The target is dihydropteridine reductase from Dictyostelium discoideum.

Target sequence: MSKNILVLGGSGALGAEVVKFFKSKSWNTISIDFRENPNADHSFTIKDSGEEEIKSVIEKINSKSIKVDTFVCAAGGWSGGNASSDEFLKSVKGMIDMNLYSAFASAHIGAKLLNQGGLFVLTGASAALNRTSGMIAYGATKAATHHIIKDLASENGGLPAGSTSLGILPVTLDTPTNRKYMSDANFDDWTPLSEVAEKLFEWSTNSDSRPTNGSLVKFETKSKVTTWTNL

Starting binder: SSEEIAYLLQDPEFRKLLDNVRKAISSGAGDDDVDKQVEELSDFLSKKYGMSDAEIEDVIREALKSQ

A model of the two together, with the target as the first chain:
Amino acid sequence: MSKNILVLGGSGALGAEVVKFFKSKSWNTISIDFRENPNADHSFTIKDSGEEEIKSVIEKINSKSIKVDTFVCAAGGWSGGNASSDEFLKSVKGMIDMNLYSAFASAHIGAKLLNQGGLFVLTGASAALNRTSGMIAYGATKAATHHIIKDLASENGGLPAGSTSLGILPVTLDTPTNRKYMSDANFDDWTPLSEVAEKLFEWSTNSDSRPTNGSLVKFETKSKVTTWTNL
Amino acid sequence: SSEEIAYLLQDPEFRKLLDNVRKAISSGAGDDDVDKQVEELSDFLSKKYGMSDAEIEDVIREALKSQ
Repeated sequence: MSKNILVLGGSGALGAEVVKFFKSKSWNTISIDFRENPNADHSFTIKDSGEEEIKSVIEKINSKSIKVDTFVCAAGGWSGGNASSDEFLKSVKGMIDMNLYSAFASAHIGAKLLNQGGLFVLTGASAALNRTSGMIAYGATKAATHHIIKDLASENGGLPAGSTSLGILPVTLDTPTNRKYMSDANFDDWTPLSEVAEKLFEWSTNSDSRPTNGSLVKFETKSKVTTWTNL
Repeated sequence: SSEEIAYLLQDPEFRKLLDNVRKAISSGAGDDDVDKQVEELSDFLSKKYGMSDAEIEDVIREALKSQ
């Protein structure tokens, strides 16, 4: 009867908007993050994306007899640096923890909790479609995320039958934080968070509107028009 | 001022820190990561150039205008 969405990273800017949007459409909303999201119908906090924490949160959700129709990973981190930086190895560890372990945790959550025919979405990065000099660890972990999306689209990827595995690849998002620091920018060229949530909702409620299983979908905005490109 | 920005752009550390802010924003980074990059640039300007918070805010806004 009611549809369920689970957002890993549900307290960040994008994740919180996705939770808010789907709740406004009468979906049951589940958030997993380091911080509570009081707007979600169910909010679970974890201290990391490690085995113990992820198995525990899956068990808690299963104990409520909840399966999900849409899964979104909005979790992630950003770090700069090239191989000569003194902080490079710390950046590598941080990006693996924030971007790669969260992607693997997402895959496992999807395998355990997604309904047949469900939507599974990870957040990639448009920049990681090519070389990322100056943010090597970020780019490498997002490229690995893109690989995981494609593997999950395969028959032996482990998601339930009929699932659609997609990557969304942002450029610049229109957030209050970005506006604060780039107050003279042309905001009409930034993608509103609500448009991302609306697209995810469209794919959730109309399976015929979904890109091909395993697609990486780049999105960018110019003069208030957002273009969604299947790669 | 545009002269002040041109002077600061001769500093390779300023260029690196400014570029990190740009890359974080254009990569869709979360608020905490964008704030962190701006804080690192701000600390650098305060420590190396002795700028006040108001001067730092103006410099960062002006520097981020250029593509």

All structures and binding effects here come from computation, not measurement.

Start with K23W. Binder Lys23, in helix 2, lies against target Trp78 and Met135 and hydrogen-bonds to the Ser133 backbone. Predicted call: essentially no change in binding. The tryptophan keeps both side-chain contacts and adds target Gly134 but loses the hydrogen bond, possibly an even trade. The starting binder remains the template, meaning the best design so far.

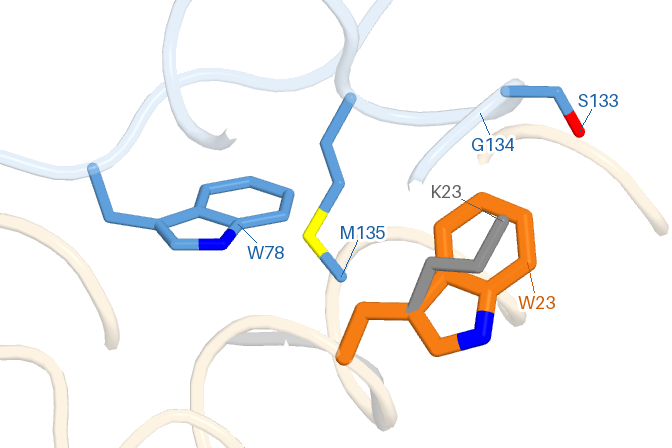
K23W beside target Trp78, Ser133, Gly134 and Met135, with the old side chain gray, the new one orange and target residues blue. In every panel, a dashed line is a polar contact in that particular model; only those that persist from model to model count as bonds in the text.

Next, K23W comes with K16R and I60V, at two binder positions lacking steady target contact. As far as predicted binding goes, the set is probably detrimental, and it is dropped. Trp23 makes the same contacts as before, while Arg16 and Val60 stay off the target, so the contacts offer no explanation.

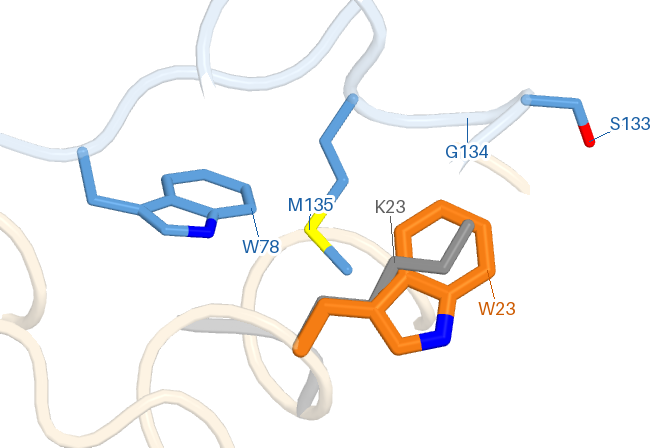
K23W in the triple mutant, with target Trp78, Ser133, Gly134 and Met135.

L64F changes a helix 4 leucine that rests on target Tyr181. For modelled binding, it is detrimental, so leucine stays. The phenylalanine meets target Met182 instead, and binder Asp35 also loses its packing against Tyr181. The rigid ring may fit poorly beside that tyrosine.

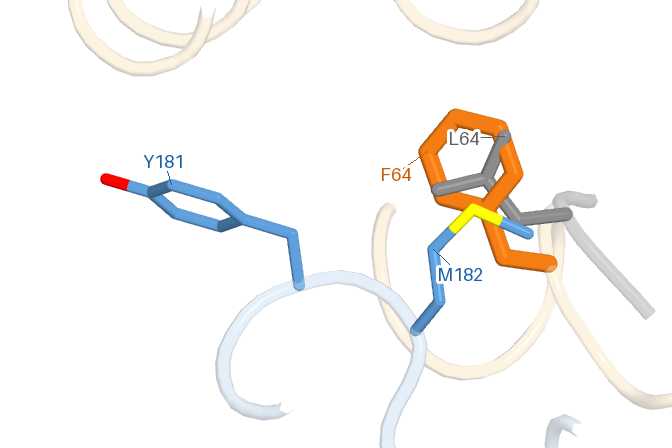
L64F with target Tyr181 and Met182.

S27T alters a helix 2 serine that touches target Tyr138 and hydrogen-bonds to it through its backbone. What it produces is tighter predicted binding, and it enters the template. Thr27 still touches Tyr138, reaches target Met135 and now hydrogen-bonds to Trp78. The extra methyl likely fills space among these large side chains while the hydroxyl stays available.

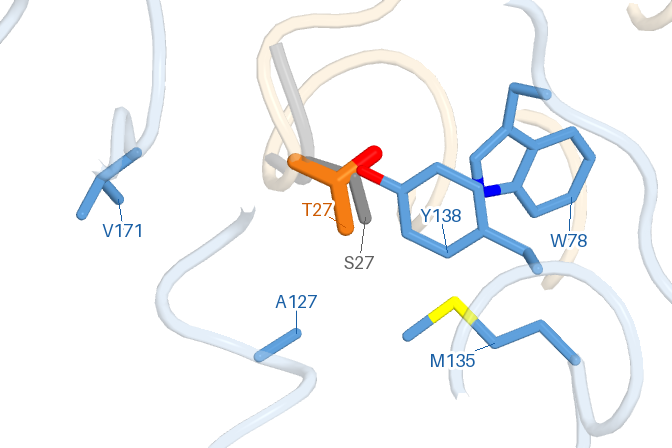
S27T among target Trp78, Met135 and Tyr138.

K23M, G30P and V38A come together. Binder Lys23 touches target Trp78 and Met135, loop residue Gly30 has no steady partner, and Val38 in helix 3 meets target Tyr181. Per the model, binding moves upward, and all three carry forward. Met23 adds target Gly134, Pro30 settles against target Gly76 and Gly77, and Ala38 still reaches Tyr181. Proline may stiffen the loop and alanine may allow a closer approach, but the credit cannot be divided.

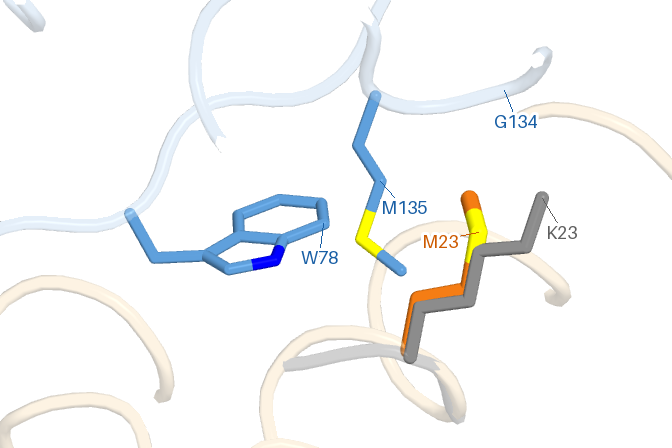
K23M with target Trp78, Gly134 and Met135.

Now take S26E with D35E. Binder Ser26 grazes target Val171 and Thr172, while Asp35 touches and hydrogen-bonds to target Tyr181. Predicted call: slightly enhanced binding, making this the template. Glu26 remains peripheral. Glu35 keeps the Tyr181 interactions, touches target Thr177 and forms a salt bridge with Lys180, plausibly thanks to its longer reach. Binder Asp31 also gains a hydrogen bond to target Thr175.

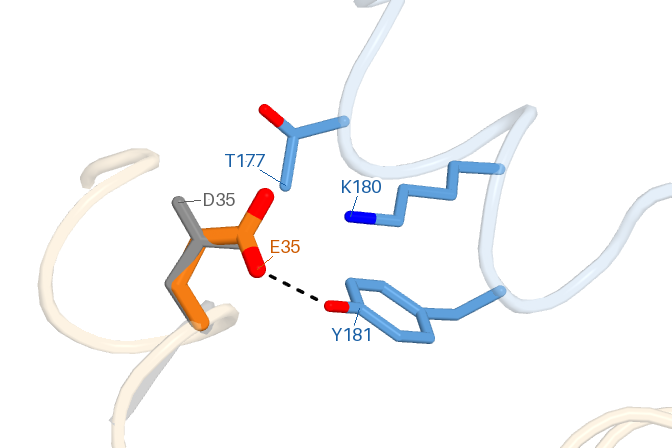
D35E with target Thr177, Lys180 and Tyr181.

T27G and P30Y replace the threonine sitting among target Trp78, Met135 and Tyr138 and the proline against target Gly77. As far as predicted binding goes, the pair is severely detrimental and is discarded. Gly27 only skims the surface, while Tyr30 reaches target Leu14, Ala74 and Leu173. Binder Met23, Val34 and Glu35 each lose packing. A looser turn carrying a bulky ring may shift the binder, though either mutation could dominate.

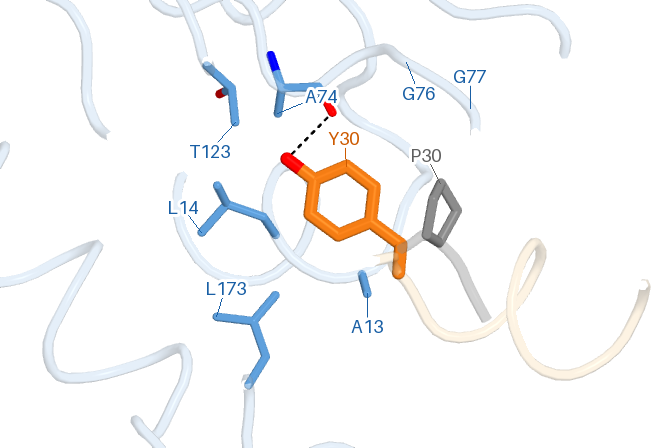
P30Y with target Leu14, Ala74, Gly76, Gly77 and Leu173.

T27Q alone changes that same threonine, with its hydrogen bond to target Trp78. For computed binding, it is slightly detrimental, so threonine stays. Glutamine touches target Trp78, Met135 and Tyr138 without that bond. Binder Met23 loses contacts, and the backbone bond from binder Gly28 to target Val171 gives way to one from Glu26 to target Thr172. The longer side chain may nudge the turn out of place.

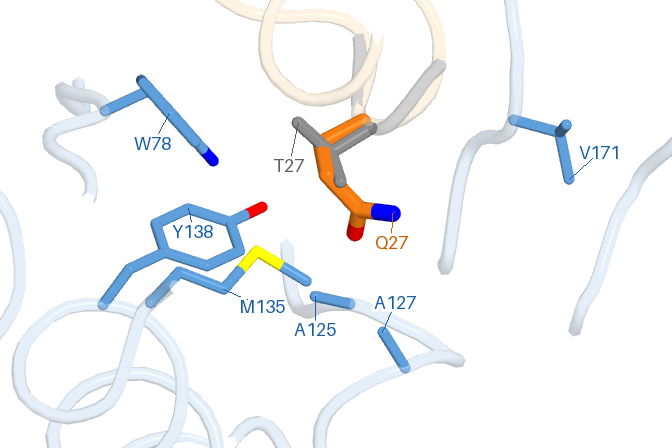
T27Q with target Trp78, Met135, Tyr138 and Val171.

E26M and D31L replace a glutamate brushing target Val171, Thr172 and Met182, and an aspartate that hydrogen-bonds to target Thr175 and touches Thr177. What they produce is much weaker predicted binding, and neither is kept. Met26 contacts target Met182 and Thr172. Leu31 meets target Ala13 and both Thr175 and Thr177, but its side chain cannot hydrogen-bond, a plausible cost beside hydroxyl groups. Binder Thr27 also loses target Tyr138.

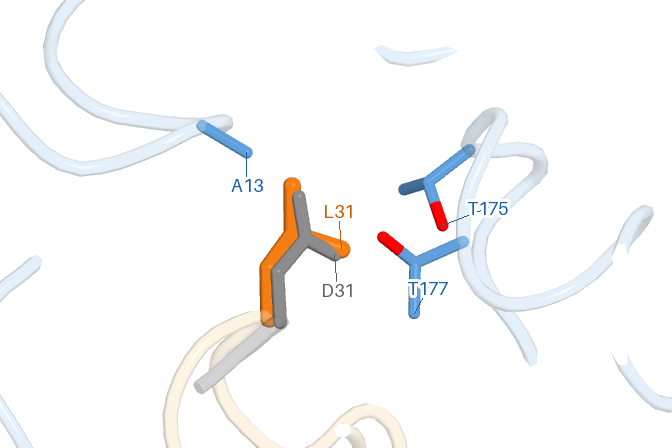
D31L with target Ala13, Thr175 and Thr177.

A24V and D31R change an alanine against target Trp78 and that same binder aspartate. Per the model, binding moves downward, so the template stands. Val24 still touches Trp78. Arg31 leaves the threonines for target Gly12 and a salt bridge with target Asp33, but sits near the positive target Arg35. Binder Thr27 and Ala29 lose interactions with Trp78, suggesting a displacement that the new salt bridge does not repay.

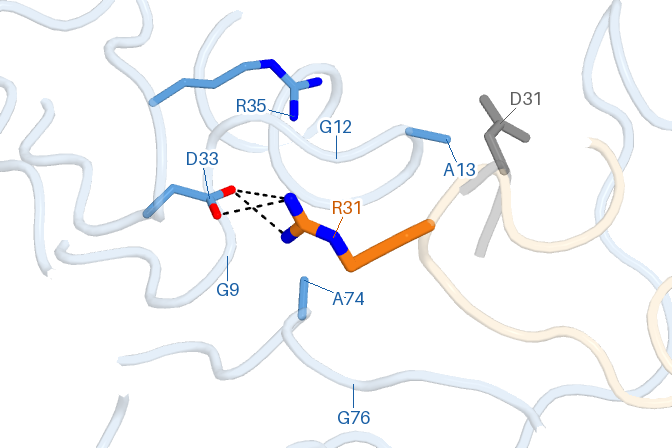
D31R, with the old binder laid onto the new pose, near target Gly12, Asp33 and Arg35.

D33S is paired with E57K. The binder's Asp33 lies against target Gly77 and Trp78 and hydrogen-bonds to the Trp78 backbone, whereas its Glu57 has no steady contact. Predicted call: enhanced binding, and both join the template. Ser33 retains the Trp78 bond and contact, and Lys57 stays off the target. Serine may be cheaper to bury than a carboxylate, though overall charge could also matter. Binder Thr27 loses its Trp78 hydrogen bond, so that bond seems dispensable.

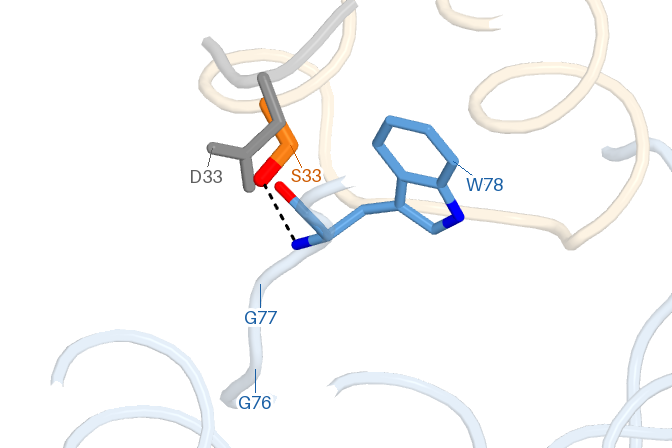
D33S with target Gly76, Gly77 and Trp78.

A38T enlarges the alanine facing target Tyr181. As far as modelled binding goes, it is detrimental, and alanine stays. Thr38 touches the tyrosine, but binder Val34 and Leu64 no longer do, and binder Arg22 loses target Met182. A branched side chain may act as a wedge here, consistent with valine's earlier removal in an improved design.

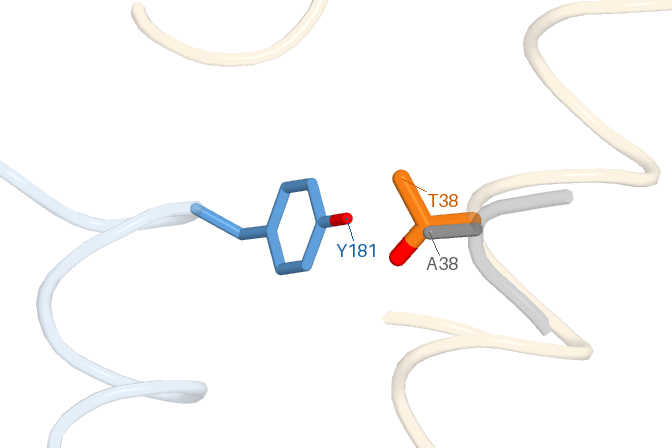
A38T with target Tyr181.

R22W and L64D change an arginine touching target Met182 and the leucine now spanning Tyr181 and Met182. For predicted binding, the pair is slightly detrimental and is left behind. Trp22 keeps the Met182 contact. Asp64 trades its nonpolar contacts for a hydrogen bond to the target Asp184 backbone, where the neighboring negative charges probably offset the gain.

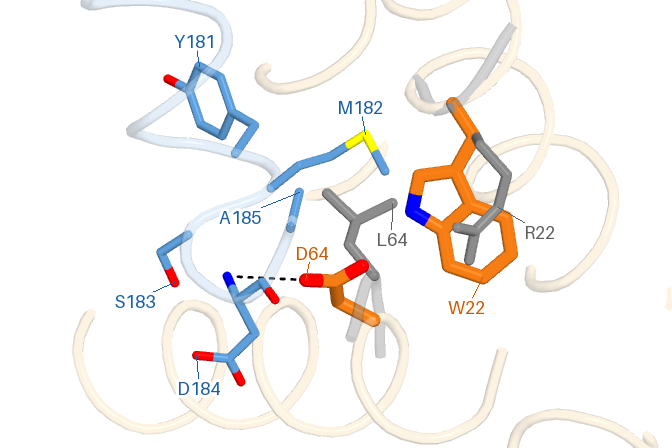
L64D and R22W with target Tyr181, Met182 and Asp184.

E4L, E62I and S66Q all replace binder residues without steady target contacts. What they produce is essentially unaltered predicted binding, so the template is unchanged. The new side chains do not engage the target either, which likely explains the indifference.

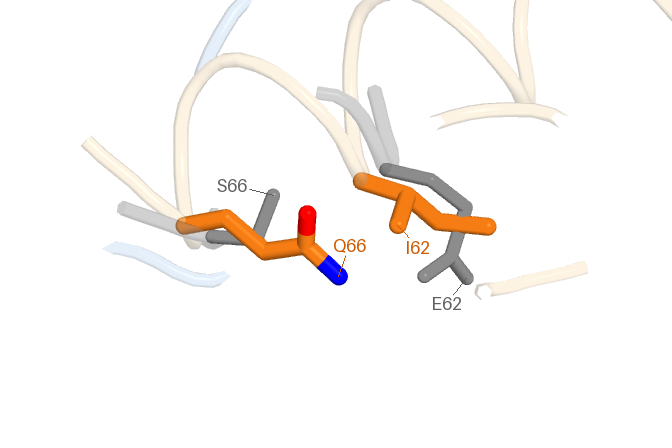
E62I and S66Q, with no target residue close enough to draw.

T27Y, A38F and L64M replace the threonine against target Met135 and Tyr138, the alanine against Tyr181, and the leucine across Tyr181 and Met182. Per the model, binding moves sharply downward, and the set is rejected. Tyr27 adds target Ala127 and Phe38 touches Tyr181, but binder Met64 and Val34 lose that tyrosine and the Glu35 salt bridge breaks. Crowding is a reasonable guess, though no single mutation can be blamed.

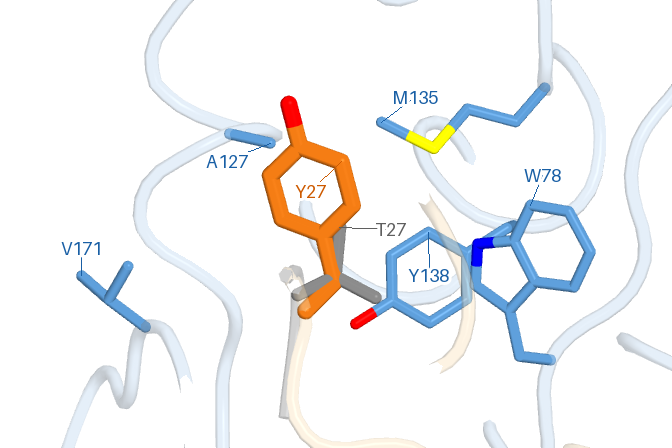
T27Y with target Trp78, Ala127, Met135 and Tyr138.

The best design carries K23M, S26E, S27T, G30P, D33S, D35E, V38A and E57K. It is predicted to bind far better than the start, with a confidently modelled interface.

Final binder: SSEEIAYLLQDPEFRKLLDNVRMAIETGAPDDSVEKQAEELSDFLSKKYGMSDAEIKDVIREALKSQ

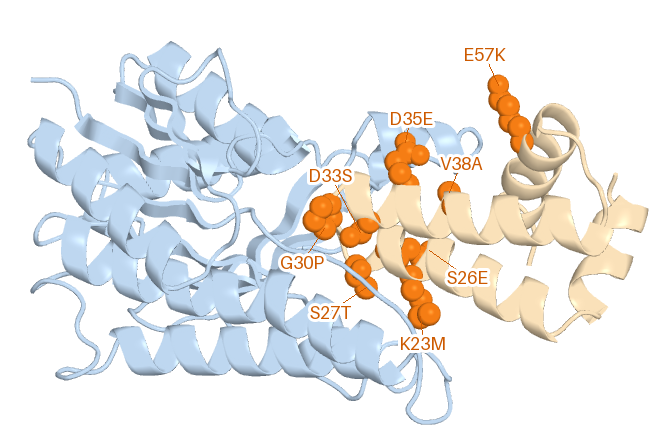
The final complex, with the target pale blue, the binder pale orange and side chains that differ from the start as orange spheres.

The predictions favor a binder that fits closely around two target aromatics, Trp78 and Tyr181. Binder positions 20, 23, 24, 29, 33 and 37 surround Trp78, with methionine at 23 and a small, neutral hydrogen-bonding residue at 33. Threonine at 27, against target Met135 and Tyr138, is the only gain isolated by a single mutation. In the adjoining binder loop, Gly28 bonds to the target Val171 backbone and Pro30 covers target Gly76 and Gly77.

Around target Tyr181 and Met182, the favored binder has nonpolar Ile25, Val34 and Leu64, with a small alanine at 38. Aspartate at 31 suits the target's Thr175 and Thr177, and glutamate at 35 reaches its Lys180. The predictions disfavor threonine at 38, phenylalanine at 64 and, mildly, glutamine at 27. Judging only from combined mutations, they also argue against glycine or tyrosine at 27, aromatic rings at 30 or 38, and leucine or arginine at 31.